The starting design was an 89-residue helical minibinder set against a BMC domain-containing protein from Sporosarcina. All structures and effects on binding were computed rather than measured.

Target sequence: MKEALGMIEVFGVAHSIIIADSMLKTSNIRILSTEEVSQAYYTVVIVGDVDSVHLAIEQGREIADKADVLIASKVIARPMRETITNMLEKTYEK

Starting sequence: PSLKELLEMVLKKVEEYEAEFPEFTAQVSIAKKMIRAVENGESAEDFEILMILMLEKVQANQRSDNKQIRERASTVKEMLKDVFAAHLS

Computed backbone of the complex, before any changes:
């Protein structure tokens, strides 16, 4: 079974909770963490099979867009060790 | 150095950076979670998820408009290479 990682960052703790609850109710995913980044920006991190994570992030983005609190989102479906290796070796030139 | 010792070095460094730049707050939080994961014997998968989260925050700081933040983020990234190598050993 291939697991993917999903991240959605939003403004405000209340919306982060609402979005996390919605994703849990509509998709077969689990919440790994909710991280306060800075200035009340919260990142909800989810894991599950790739299709479930994509659907959950789409749901979360829709809620966040409607409330105008969406900051960023991302789905990582590649194997984690390969992803980590690539992130460590990436040169930021731009 | 052990994985835990390397992570403690990372934590000390990002705490030093956080004192000057709040952009490092997420990295401090994640470093603490990584140390707890090692202490609690959590799975390699759970640790690797934390590595990805940390590297996302490091990358965001590497794209900062502030040169001092970019340089500090690059230092943390270099330290994380040793962390990952220790994790794989």
């Amino acid at each position: 079974m291939k697991e993917a990682l999903g991240m959605i960052e939003v403004f405000g703790v209340a919306h982060s909770i609402i979005i996390a609850d919605s994703m849990l109710k509509t998709s077969n995913i689990r919440i790994l963490s909710t991280e306060e980044v800075s200035q009340a920006y919260y990142t909800v991190v989810i894991v599950g099979d790739v299709d479930s994570v994509h659907l959950a992030i789409e749901q979360g983005r829709e809620i966040a867009d409607k409330a105008d609190v969406l900051i960023a989102s991302k789905v990582i479906a590649r194997p984690m060790r390969e992803t980590i290796t690539n992130m460590l070796e990436k040169t930021y030139e731009k | 150095p052990s994985l835990k010792e390397l992570l403690e070095m990372v934590l000390k460094k990002v705490e030093e950076y956080e004192a000057e730049f709040p952009e490092f707050t997420a990295q401090v939080s994640i470093a603490k979670k990584m140390i707890r994961a090692v202490e609690n014997g959590e799975s390699a998968e759970d640790f690797e998820i934390l590595m990805i989260l940390m590297l996302e925050k490091v990358q965001a700081n590497q794209r900062s408009d502030n040169k001092q933040i970019r340089e500090r983020a690059s230092t943390v990234k270099e330290m994380l290479k040793d962390v990952f190598a220790a994790h794989l050993s």

Binder helix 3 lay across the target's strands and a neighbouring helix. Its Ile49, Ile52 and Leu53 covered a hydrophobic patch that included target Leu5, Met7, Val45 and Met80, while its Glu48 and Glu56 paired with target Arg81 and Lys74, respectively. Binder helix 4 rested against target Arg81, Ile84 and Leu88, and helix 2 made polar contacts with target Glu35.

## Design 1: S29M

S29M was predicted to make the binder hold the target about as well as before. In helix 2, Ser29 had hydrogen-bonded to target Glu35, whereas methionine lay against target Glu36 and Ser38. The added packing may have offset the lost bond. The starting design remained the current lead.

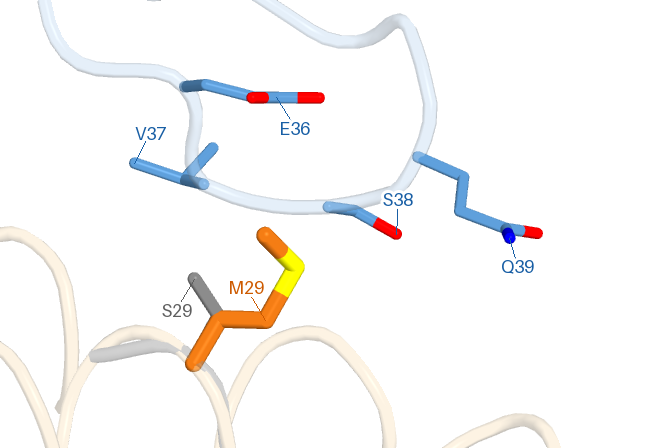
S29M near target Glu36 and Ser38, with the old binder overlaid on the new pose, the old side chain gray, the new one orange and target residues blue. The close-ups each come from a single predicted structure, whose polar contacts are dashed; the text follows the consensus of the predictions, so the two can differ.

## Design 2: E45D, I52L, E56V, Q59Y

After E45D, I52L, E56V and Q59Y, all in helix 3, predicted binding was far worse than that of the current lead. The variant could not be placed reliably, leaving its contacts unknown. Reshaping binder Ile52 in the hydrophobic patch may have contributed, but no swap was isolated.

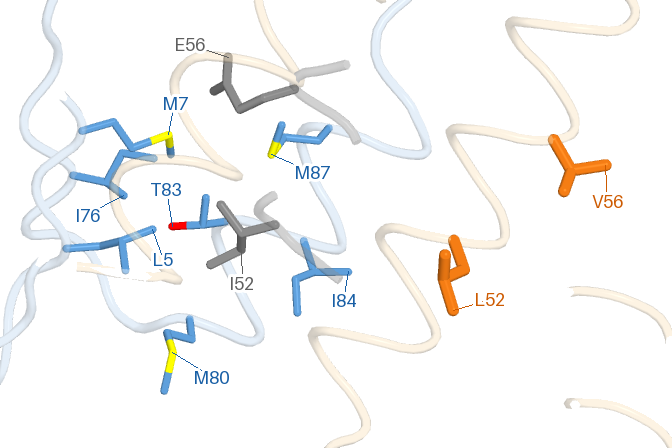
I52L and E56V overlaid on the earlier pose, near target Met7, Met80, Ile84 and Met87.

## Design 3: R63Q

R63Q against the current lead was a tie in computed binding. Both side chains leaned on target Tyr92 from helix 3, suggesting that this contact did not need a positive charge.

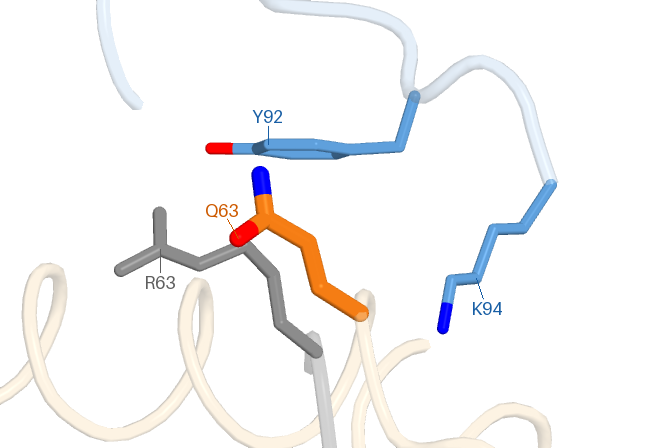
R63Q beside target Tyr92 and Lys94.

## Design 4: D46R

Modelled binding by the D46R variant surpassed that of the current lead. Asp46, in binder helix 3, had only grazed target Arg30, whereas arginine formed a salt bridge with target Glu35. A long, positive side chain probably suited this acidic strand position. Binder Gln59 also gained a hydrogen bond to target Tyr92, and binder Ile49 exchanged target Leu5 for Val45. D46R was carried forward.

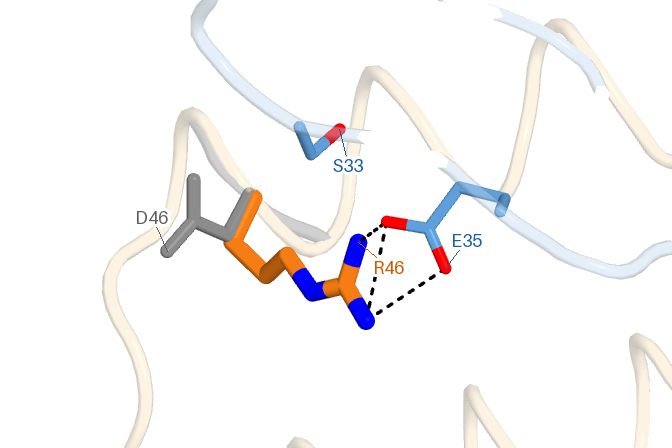
D46R near target Ser33 and Glu35, with the old binder overlaid on the new pose.

## Design 5: L55E, R63F

Together, L55E and R63F lowered predicted affinity. In helix 3, Leu55 had touched target Ile84, Met87 and Leu88, of which glutamate kept only Met87. Binder Phe63 lost the contact with target Tyr92, and the pose moved. Placing a charge against a nonpolar surface was a plausible cost, although the swaps were not separated.

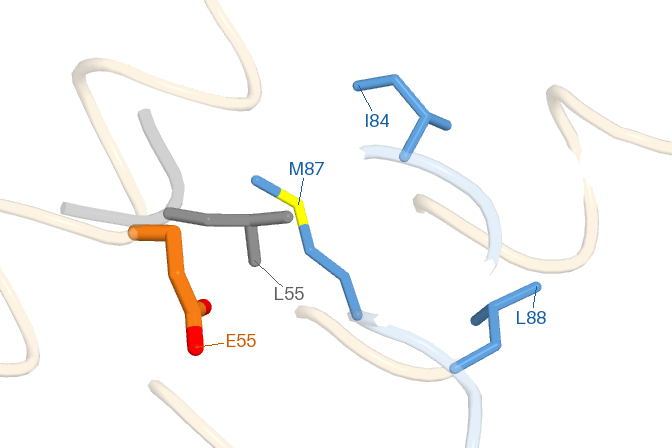
L55E facing target Ile84, Met87 and Leu88.

## Design 6: E48L

E48L left computed binding essentially as it was. Leucine gave up the salt bridge from helix 3 to target Arg81 but still contacted target Met80, Arg81 and Ile84. The charge therefore appeared dispensable when the packing was preserved.

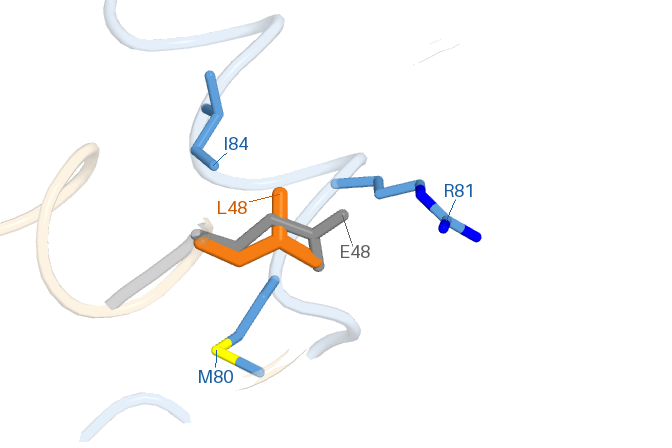
E48L beside target Met80, Arg81 and Ile84.

## Design 7: S29T, F84Y

S29T with F84Y made no appreciable difference to predicted binding. Ser29 of the current lead hydrogen-bonded to the backbone of target Val37, while threonine simply rested against that residue. In binder helix 4, Tyr84 retained target Ile84 and Leu88 but lost Arg81. Keeping an aromatic ring may have preserved the important packing.

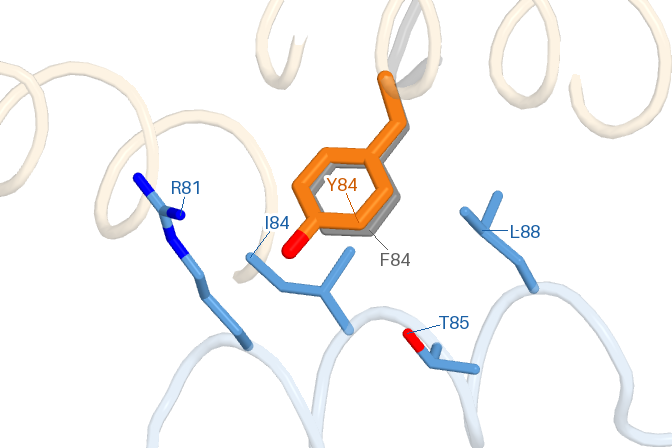
F84Y among target Arg81, Ile84, Thr85 and Leu88.

## Design 8: A26T, S29M, L55F, R70Y

After A26T, S29M, L55F and R70Y, modelled binding was much worse than that of the current lead. Binder Thr26 gained a hydrogen bond to the target Val37 backbone as Met29 lost one, and binder Gln59 parted from target Tyr92. Binder Phe55 kept leucine's partners, and position 70 still had no stable contact. The larger ring may have strained the fit, but the contacts did not clearly explain so large a drop.

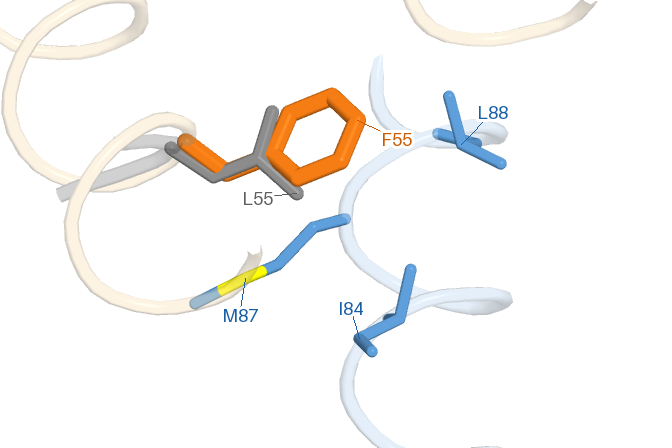
L55F facing target Ile84, Met87 and Leu88.

## Design 9: S29K, K57R, K77M, V83I

Comparing S29K, K57R, K77M and V83I with the current lead gave the predicted advantage to the lead. In helix 4, Lys77 had donated hydrogen bonds to the backbone of target Met87, Leu88 and Lys90, which a methionine side chain cannot do. Binder Lys29 also lost the bond to target Val37. These losses seemed the likelier causes, since binder Arg57 kept a salt bridge to target Glu9 and position 83 made no lasting contact.

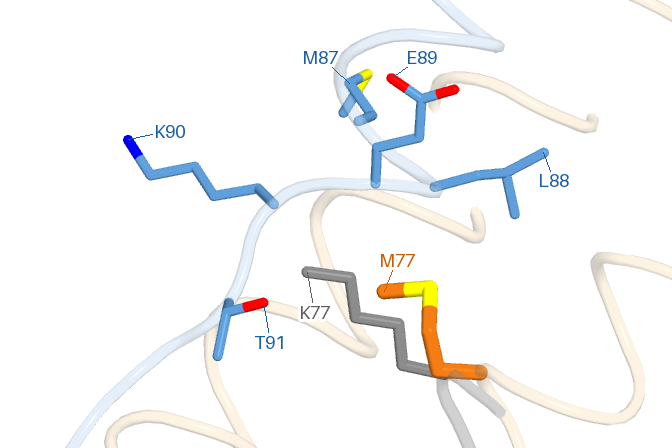
K77M near target Met87, Leu88 and Lys90.

## Design 10: T25S

Computed binding by the T25S variant resembled that of the current lead. Thr25, in binder helix 2, had only brushed target Ser38, and serine had no stable partner, so there was apparently little to lose.

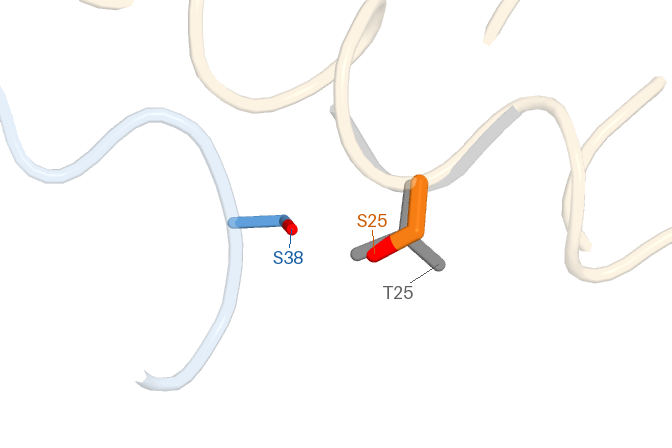
T25S near target Ser38.

## Design 11: I49A, L53F

The pair I49A and L53F reduced expected affinity. In helix 3, Ile49 had rested on target Val45, whereas alanine scarcely reached the hydrophobic patch. Binder Phe53 kept target Met7, Glu35 and Thr43 and added Val37. A gap left by alanine, crowding by the ring, or both could have been responsible.

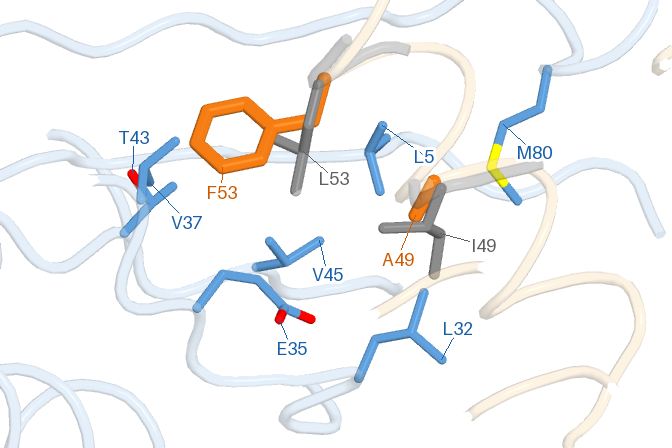
I49A and L53F over target Leu5, Leu32, Val37, Thr43 and Val45.

## Design 12: E48Y, L55F, K81G, F84M

E48Y, L55F, K81G and F84M greatly weakened predicted binding. Binder Tyr48 hydrogen-bonded to the target Met80 backbone but left target Arg81 and Ile84. Binder Phe55 retained only target Met87, and binder Gly81 and Met84 both lost target Leu88. The combined loss of packing along the target helix probably accounted for the decline.

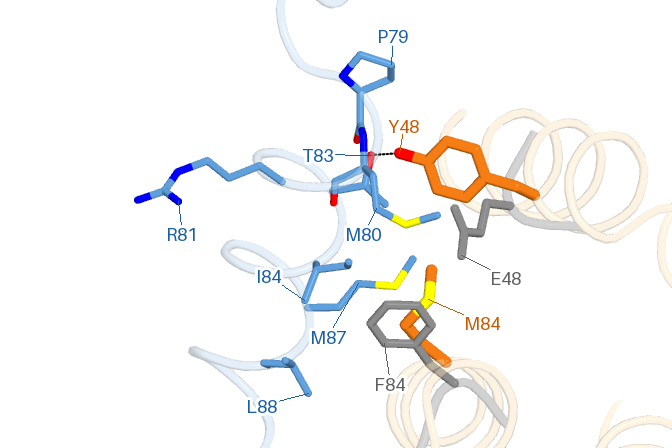
E48Y and F84M near target Pro79, Met80, Arg81, Ile84 and Leu88.

## Design 13: F21H, E56M

F21H with E56M was predicted to make the design bind better. In helix 3, Glu56 had touched target Met87 and formed a salt bridge with target Lys74, while methionine kept only packing against Lys74. Binder loop position 21 had no stable target contact either way. Methionine may have been less costly to bury than a carboxylate, but the contacts alone did not explain the gain. Both swaps were carried forward.

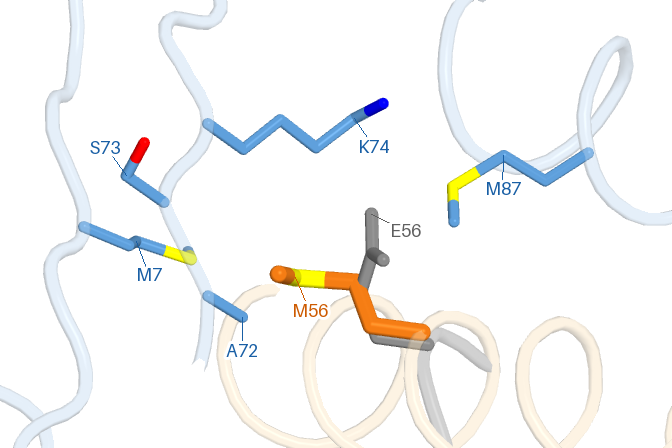
E56M near target Met7, Lys74 and Met87.

## Design 14: S29H, E45Q, R63Q, D82P

After S29H, E45Q, R63Q and D82P, computed binding was better than that of the current lead. Binder His29 traded a backbone hydrogen bond for packing against target Val37 and Ser38. The two glutamines kept their contacts with target Met80 and Tyr92, and binder Pro82 had no stable partner. The histidine's fit or the removal of two acidic groups may have helped, though neither was isolated. All four swaps were carried forward.

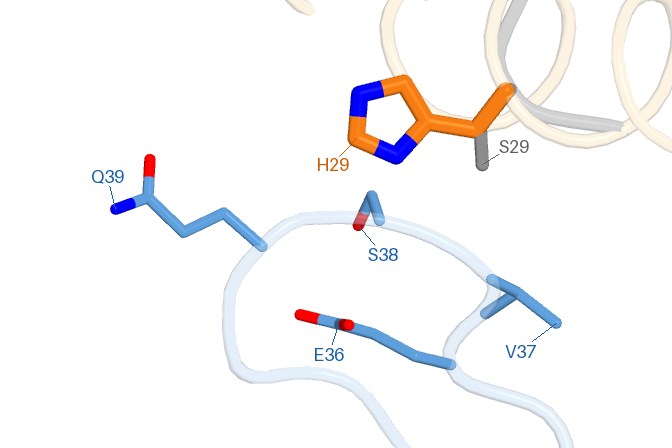
S29H beside target Glu36, Val37, Ser38 and Gln39.

## Design 15: T25Y, R46K

T25Y with R46K tied with the current lead in modelled binding. Binder Tyr25 settled against target Ser38, and binder Lys46 preserved the salt bridge to target Glu35, suggesting that either positive side chain could serve there.

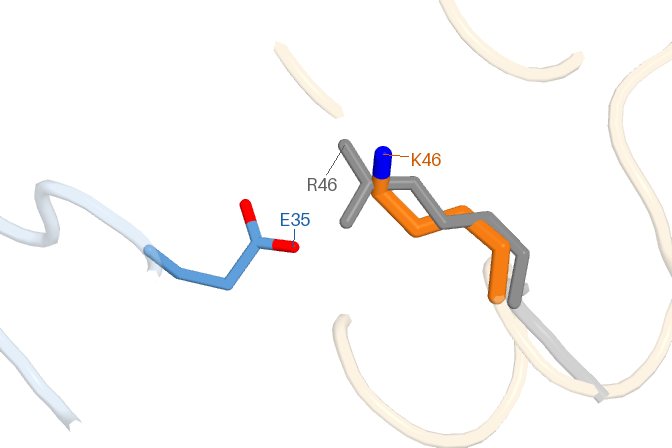
R46K beside target Glu35.

## Design 16: A26I, L53M, Q62L, K77E

Predicted binding by the variant with A26I, L53M, Q62L and K77E trailed that of the current lead. Binder Ile26 gained packing against target Val37 and Tyr41, but binder Met53 lost target Met7 and Thr43, and binder Leu62 lost target Tyr92. Binder Glu77 could not donate lysine's hydrogen bonds to the target backbone. This echoed K77M and suggested a need for a donor, although both swaps came with others.

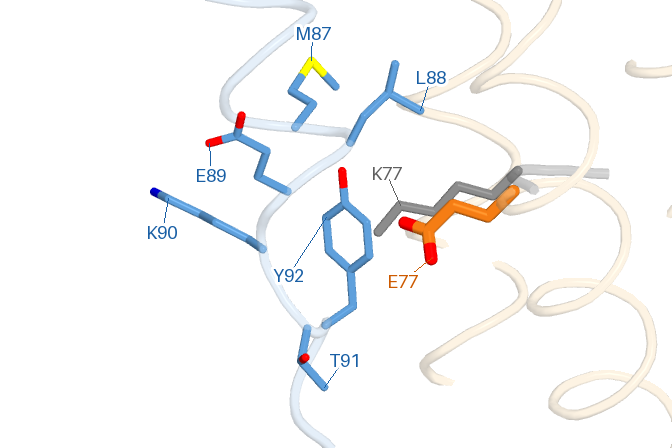
K77E near target Met87, Leu88 and Lys90.

## Design 17: L88Y

L88Y kept expected affinity about the same. Both side chains reached target Arg81 from binder helix 4. Binder Glu48 lost its salt bridge to that arginine, a loss perhaps balanced by new packing elsewhere, including binder Ile52 against target Met87.

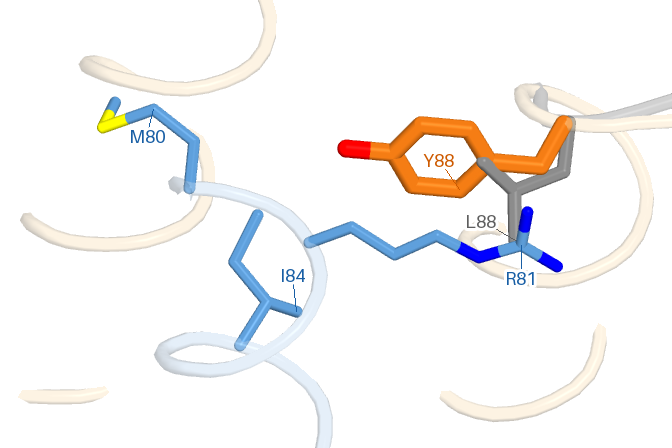
L88Y near target Met80, Arg81 and Ile84.

## Design 18: E48V

E48V sharply weakened computed binding. Valine kept target Met80 and Ile84 but lost both the packing and the salt bridge with target Arg81, and binder Gln45 left target Met80. Since leucine had been tolerated in an earlier lead, valine's shorter reach or its β-branched shape, which suits helices less well, was a likelier cause than the missing charge.

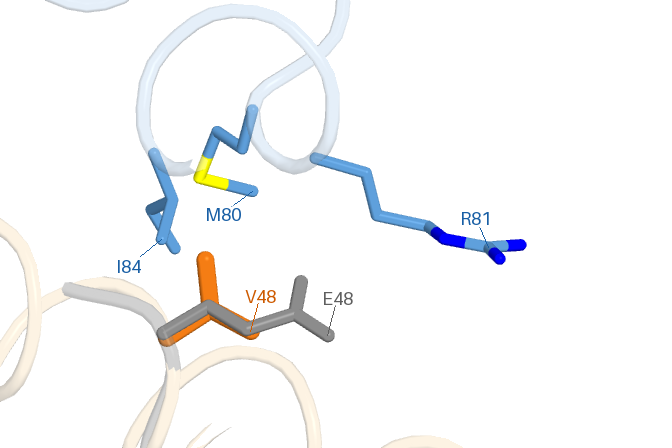
E48V beside target Met80, Arg81 and Ile84.

## The resulting design

Design 14 was the best overall, with predicted binding far better than that of the starting design. It carried F21H, S29H, E45Q, D46R, E56M, R63Q and D82P.

Final sequence: PSLKELLEMVLKKVEEYEAEHPEFTAQVHIAKKMIRAVENGESAQRFEILMILMLMKVQANQQSDNKQIRERASTVKEMLKPVFAAHLS

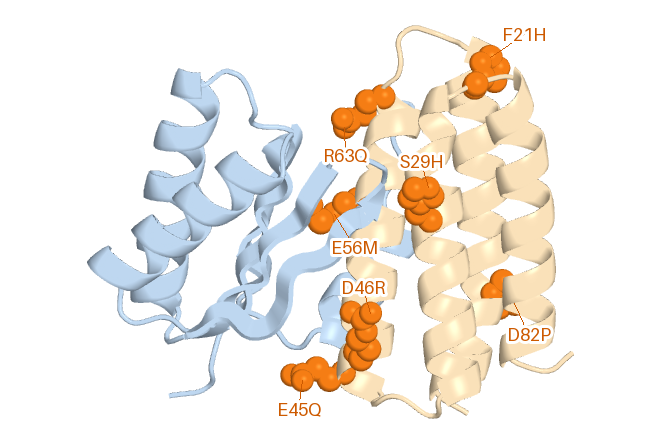
The final complex, with the target pale blue, the binder pale orange and side chains that differ from the start as orange spheres.

## What this target wants from a binder

The predictions favored an aliphatic face on binder helix 3, with Ile52 and Leu53 over target Met7 and its neighbours, and Leu55 against target Ile84, Met87 and Leu88. An aromatic residue at binder position 84 extended this packing, and position 48 suited glutamate or leucine, both long enough to reach target Arg81.

Around this core, the best-supported gain came from a positive side chain at binder position 46, facing target Glu35. The favored designs also kept binder Lys77 bonded to the backbone at the end of the target helix, Lys57 paired with target Glu9, and Gln59 bonded to target Tyr92. Binder Met56 and His29 were favored only as parts of combinations.

The predictions argued most directly against valine at binder position 48. With less certainty, because the swaps came in groups, they also disfavored a negative charge or a bulky ring at 55, alanine at 49, replacing Leu53, and removing the hydrogen-bond donor at 77.